The target was a bacterial chemoreceptor zinc-binding domain-containing protein.

Target sequence: MNDSEKKEKINAAISAHFAWFGRIKNAIATGKSEFNPDVVKADSKCEFGQWIYSDMRGMCPNEKVFQDIRTTHAEFHKLASEALSMALSGQQAAATNEIAPSGKLTILSGKLVLLLRQL

Starting binder sequence: MDELLRRLLEIIDFIVENLDPENPYILRLFGAMMIGYVMKDASALRDVIRSFERVEEEFEGNPDREEILRRFKRKVEDFLEVLEEEIRRAEENQ

All structures here were computed rather than measured, so every effect on binding is a prediction.

The first candidate combined P to K at position 21 with F to V at position 30, and predicted binding rose sharply. The starting binder had no reliable placement on the target. Now its loop residue K21 lay against target L114 and Q118, while V30, in helix 2, grazed target G110. Either replacement could have allowed docking, and the pair became the working design.

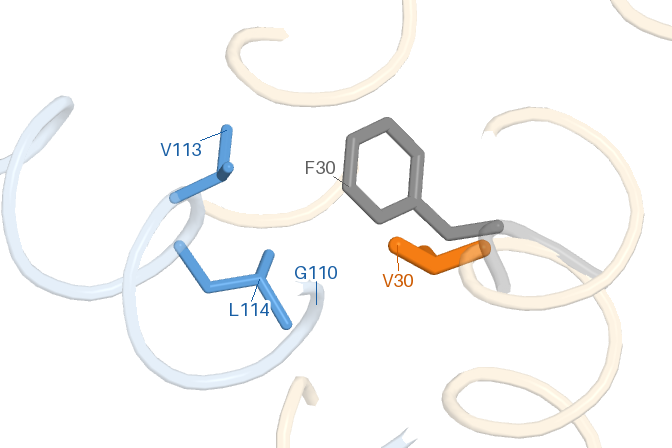
F to V at position 30 is shown near target G110, V113 and L114, with the old side chain gray, the new one orange and target residues blue. Here and below, any dashes link polar atoms that lie close in one sampled model; the text follows the consensus of the predictions, so the two can differ.

M to Y at position 1 with L to I at position 9 was a large predicted regression. The binder's first residue lost its faint touch on target N11, and I9, in helix 1, only brushed target R117, where leucine had packed. Isoleucine branches nearer the backbone and may have reached less well. The binder shifted, and its L8 left target F18.

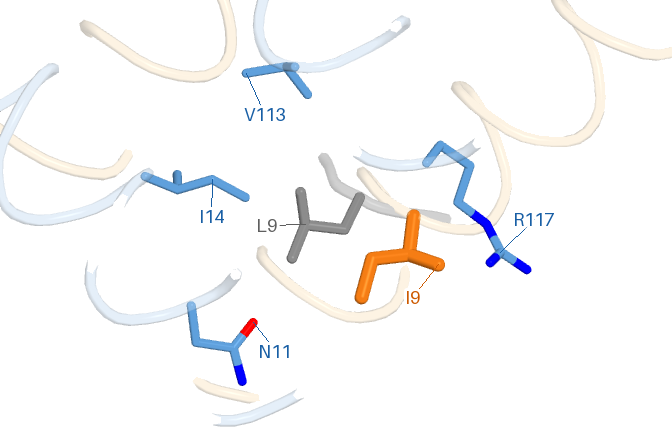
L to I at position 9 is shown with target N11, I14, V113 and R117.

The form with I to L at position 12 and D to I at position 13 was modeled to grip far less tightly, with no reliable placement. In helix 1, I12 had rested on target V113, L114 and R117, and D13 had formed a salt bridge with that arginine. Removing the charge was a plausible cause, though it was not tested alone.

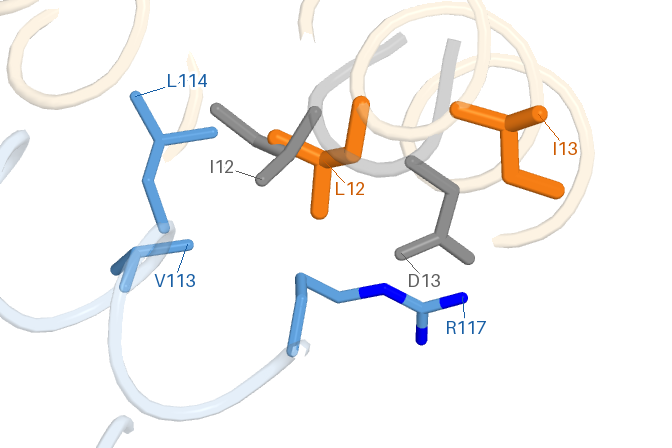
I to L at position 12 and D to I at position 13 are shown with target V113, L114 and R117.

Introducing K to P at position 21 and A to S at position 44 greatly impaired predicted binding. The restored proline still met target L114 but no longer Q118, while S44, in helix 3, kept alanine's contact with target P101. Lysine's reach or the loop's flexibility may have mattered.

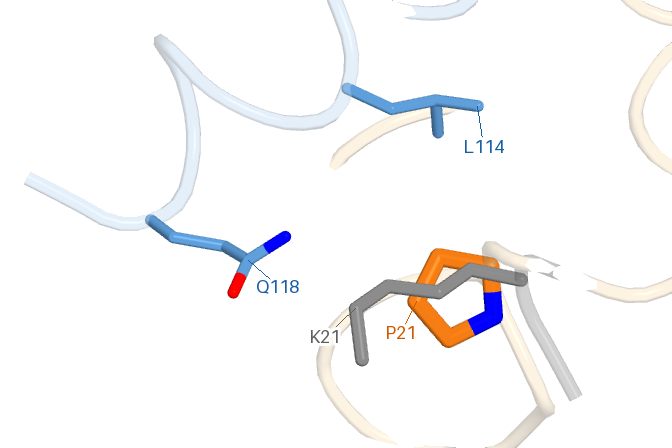
K to P at position 21 is shown with target L114 and Q118.

With I to M at position 15 and L to N at position 27, computed binding dropped steeply. Binder position 15 stayed on target L114. In helix 2, L27 had skimmed target K111 and L114, whereas N27 pressed on I107 and K111. The binder moved, giving up contacts with target F18, S109 and Q118, which perhaps outweighed its gains.

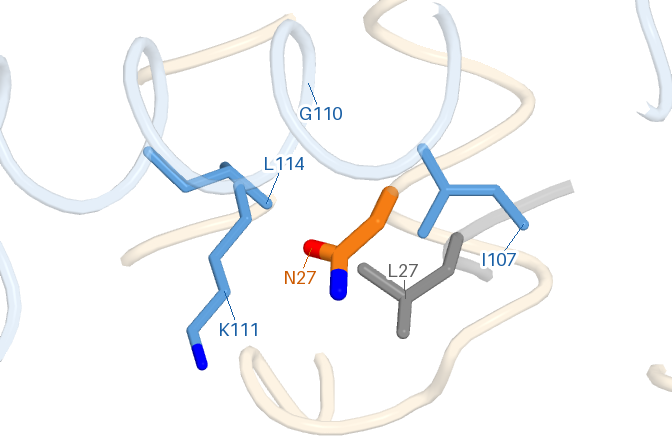
L to N at position 27 is shown with target I107, G110, K111 and L114.

The next candidate carried I to A at position 12, G to A at position 31 and M to F at position 39, a large predicted improvement. A12 only grazed the target residues that isoleucine had covered. In helix 2, A31 settled on target T106 and I107, where glycine had made scant contact with P101 and T106. Binder F39 kept methionine's partners, target F21 and K25. Alanine favors helices more than glycine does, and an aromatic ring can suit both a phenylalanine and a lysine's hydrocarbon stem. No single replacement could be credited, and all three entered the working design.

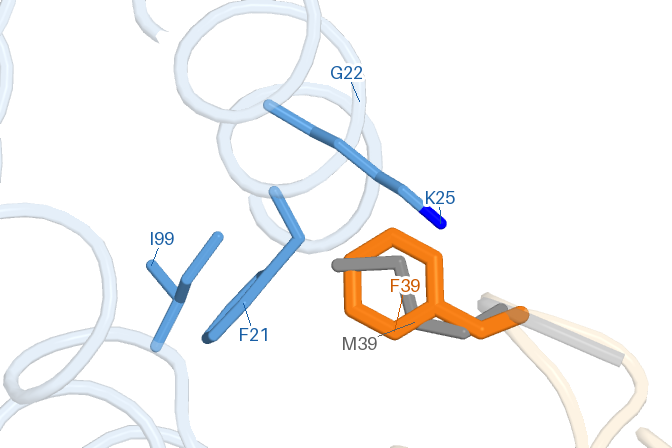
M to F at position 39 is shown with target F21, G22, K25 and I99.

The binder bearing A to D at position 12 and V to A at position 16 was expected to hold far more weakly and had no dependable pose. Aspartate put a short, charged side chain where alanine had faced target V113, L114 and R117, a partly nonpolar patch. Alanine at 16 trimmed a side chain that had leaned on target Q118.

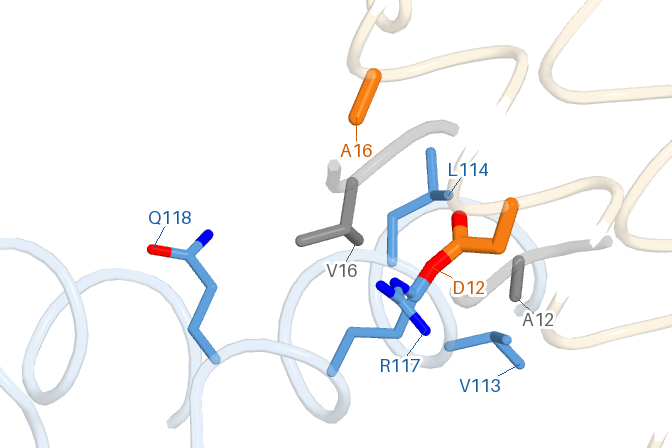
A to D at position 12 and V to A at position 16 are shown with target V113, L114, R117 and Q118.

Together, D to H at position 13, A to R at position 31 and M to Q at position 34 severely impaired modeled binding, leaving no credible placement. Histidine removed the negative charge paired with target R117, and arginine brought bulk where alanine had fitted against target T106 and I107. Glutamine made polar a helix 2 position that had spanned target F18, F21, T106 and S109. Any of these could have been responsible.

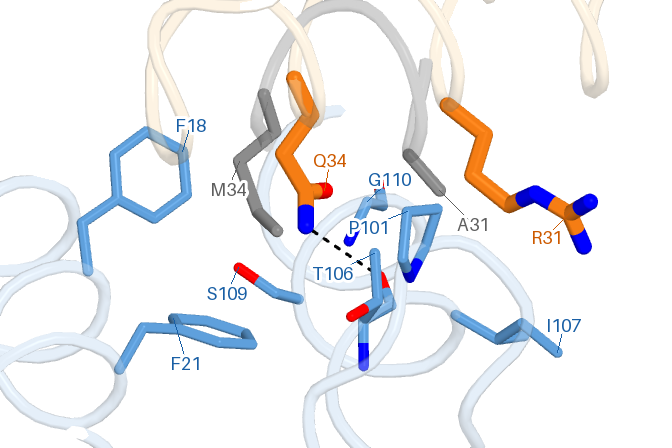
M to Q at position 34 and A to R at position 31 are shown with target F18, F21, P101, T106, I107, S109 and G110.

After Y to F at position 37 and A to G at position 44, predicted binding held about steady. The binder's ring at 37 still lay on target F18, suggesting that its hydroxyl was dispensable. G44 loosened the contact with target P101, while binder F39 gained one with target I99. The working design was unchanged.

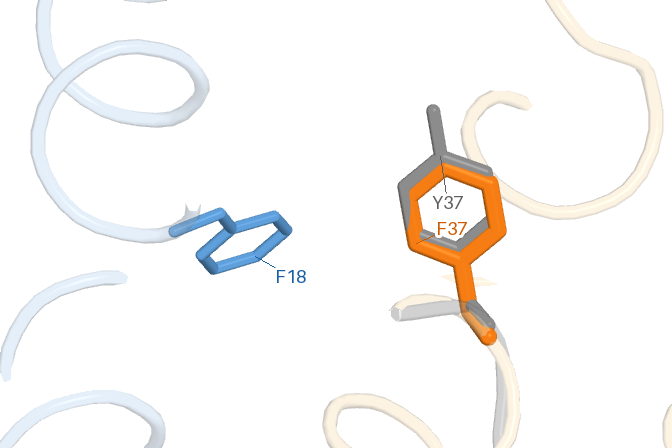
Y to F at position 37 is shown with target F18.

L to N at position 9, V to L at position 30 and F to L at position 39 made a large computed step backward. Binder N9 added a hydrogen bond to target R117, and L30 reached target V113 as well as G110 and L114. Binder L39 kept target F21 but traded K25 for G22. The pose shifted, and binder L8, V16 and K21 lost contacts, apparently more than the additions repaid.

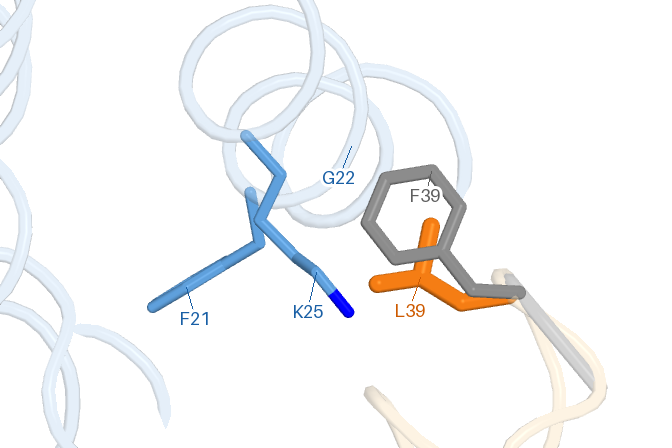
F to L at position 39 is shown with target F21, G22 and K25, the old binder laid onto the new pose.

The candidate with L to A at position 9 and A to D at position 44 gripped much less tightly in the model. The new side chains only brushed target R117 and P101, respectively, where their predecessors had packed. Shortening one nonpolar contact and charging another may have loosened the binder, which moved and lost some contact with target F18, F21 and I107.

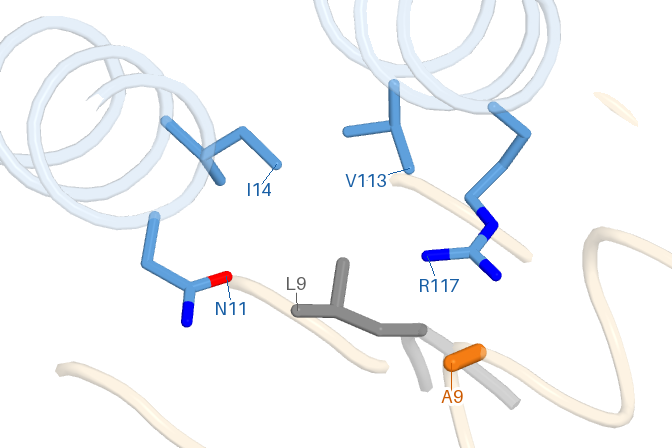
L to A at position 9 is shown with target N11, I14, V113 and R117.

Introducing M to L at position 1, A to E at position 12 and I to L at position 35 impaired predicted binding. Binder L1 let go of target N11. E12 packed on target V113, L114 and R117 and formed a salt bridge with the arginine, but binder D13 lost its own, so the bridge was merely exchanged. As the pose shifted, L35 in helix 2 kept target F21 but swapped P101 and T106 for F18.

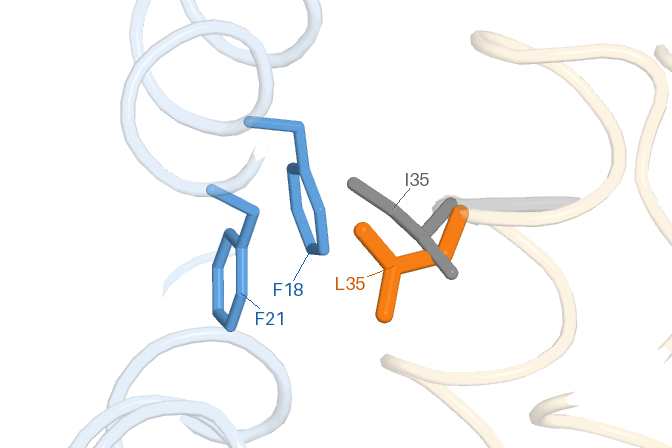
I to L at position 35 is shown with target F18 and F21, the old binder laid onto the new pose.

With L to E at position 8 and V to Y at position 30, modeled binding stayed roughly level. Binder E8 made only slight contact with target F18, where leucine had packed, while Y30 covered target G110, V113 and L114. Glycine's lack of a side chain may have left room for the ring. A gain could have offset a loss, and neither replacement was kept.

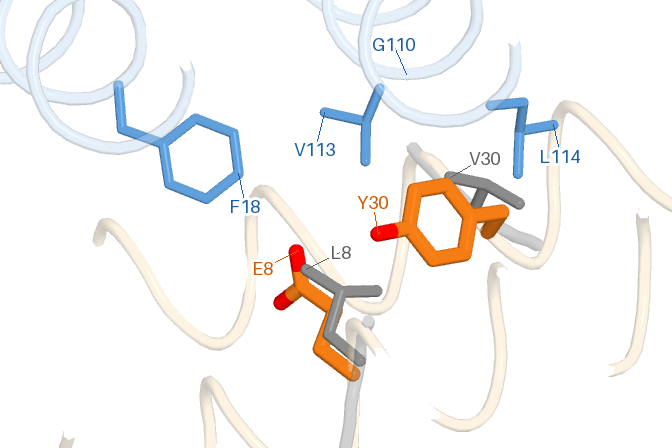
V to Y at position 30 and L to E at position 8 are shown with target F18, G110, V113 and L114.

L to F at position 27, M to R at position 34 and F to M at position 39 brought a large predicted decline. Binder F27 spread from target K111 onto I107, G110 and L114, while M39 lost target K25. Binder R34 kept target F18 but left F21, T106 and S109 for I14 and a hydrogen bond to S15. The pose shifted, perhaps because a charged group suited methionine's largely nonpolar site poorly.

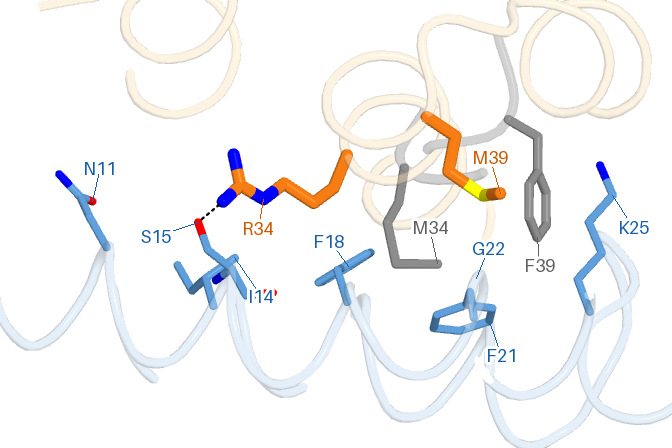
M to R at position 34 and F to M at position 39 are shown with target N11, I14, S15, F18, F21, G22 and K25.

The form carrying K to P at position 21, L to Y at position 27 and F to S at position 39 was predicted to grip far more loosely. Binder P21 only skimmed target L114 and Q118, and Y27 spread as phenylalanine had. The small, polar S39 made no lasting contact, leaving the target's F21 and K25 without their aromatic partner. Again, broader contact at 27 came with a displaced binder.

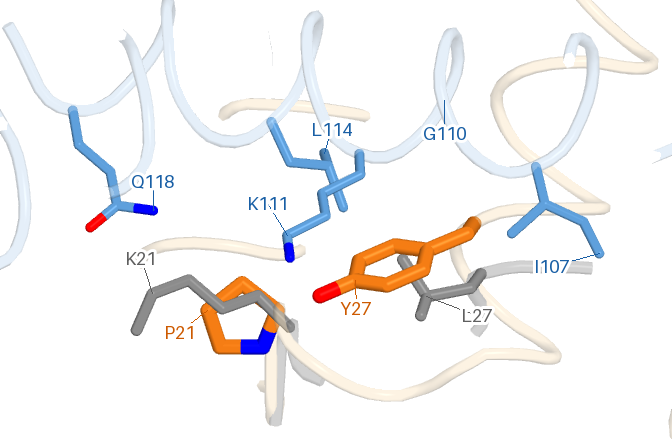
L to Y at position 27 and K to P at position 21 are shown with target I107, G110, K111, L114 and Q118.

L to M at position 5, V to A at position 16 and E to K at position 22 together weakened computed binding. Binder M5 firmed up a marginal contact with target I14 and F18, but A16 lost target Q118. In the loop, E22 had sat near target D68 and K22 sat near target K64, exchanging one like-charge pairing for another. The pose survived here with A16, which hinted that D12 had contributed to the earlier loss of placement.

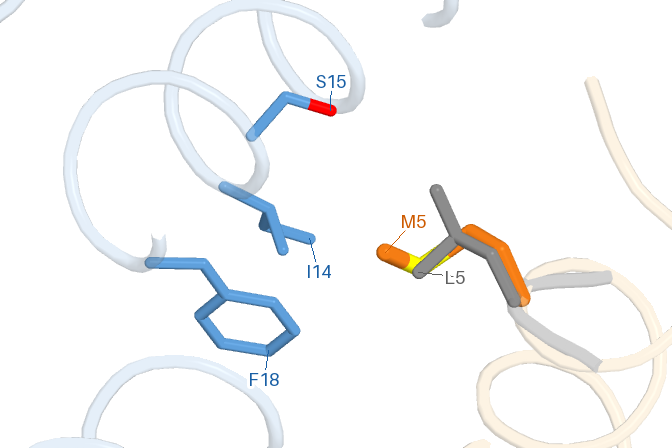
L to M at position 5 is shown with target I14, S15 and F18.

With K to Q at position 21 and M to P at position 34, predicted binding fell sharply. Binder Q21 packed on target L114 and hydrogen-bonded to Q118, but P34 retained only target F18 of methionine's partners. Proline also lacks the backbone NH that a helix needs, making it the likelier cause.

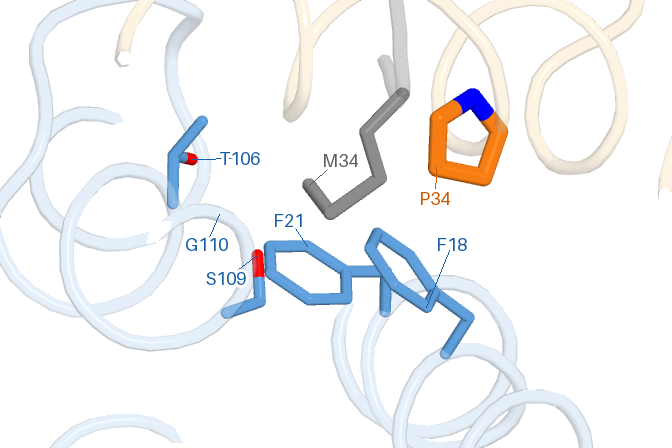
M to P at position 34 is shown with target F18, F21, T106, S109 and G110.

The best design overall was the sixth candidate, carrying A12, K21, V30, A31 and F39. It had a confidently modeled interface and far better predicted binding than the start.

Final binder sequence: MDELLRRLLEIADFIVENLDKENPYILRLVAAMMIGYVFKDASALRDVIRSFERVEEEFEGNPDREEILRRFKRKVEDFLEVLEEEIRRAEENQ

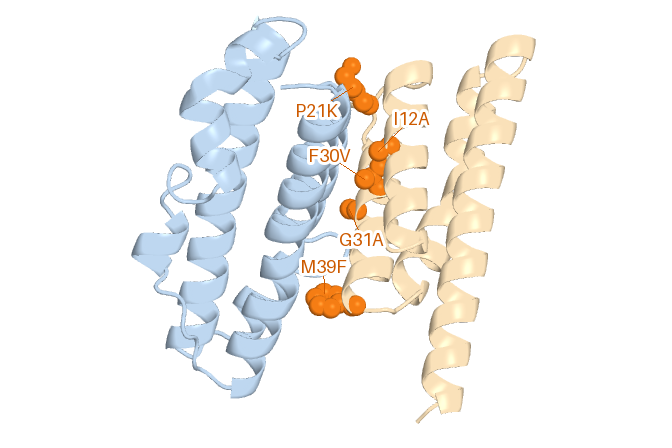
The whole final complex is shown with the target pale blue, the binder pale orange and the side chains that differ from the start as orange spheres.

The predictions favored a largely nonpolar helix 2 laid across target F18, F21 and the stretch from T106 to L114. On the binder, that meant a small alanine at 31, a flexible methionine at 34, isoleucine at 35 and phenylalanine at 39, facing target F21 and K25. Either tyrosine or phenylalanine seemed acceptable at 37, and either valine or tyrosine at 30. Along the target's L114, R117 and Q118, the favored binder residues were L9, A12, an acidic D13, I15, V16 and K21.

The predictions disfavored candidates with polar residues or proline at binder position 34, proline at 21, acids at 12, no negative charge at 13, or substitutes for L9, L27 or F39. Because replacements always came in groups, these preferences remained inferences. New hydrogen bonds and broader local packing did not improve predicted binding when the binder shifted away from its established contacts.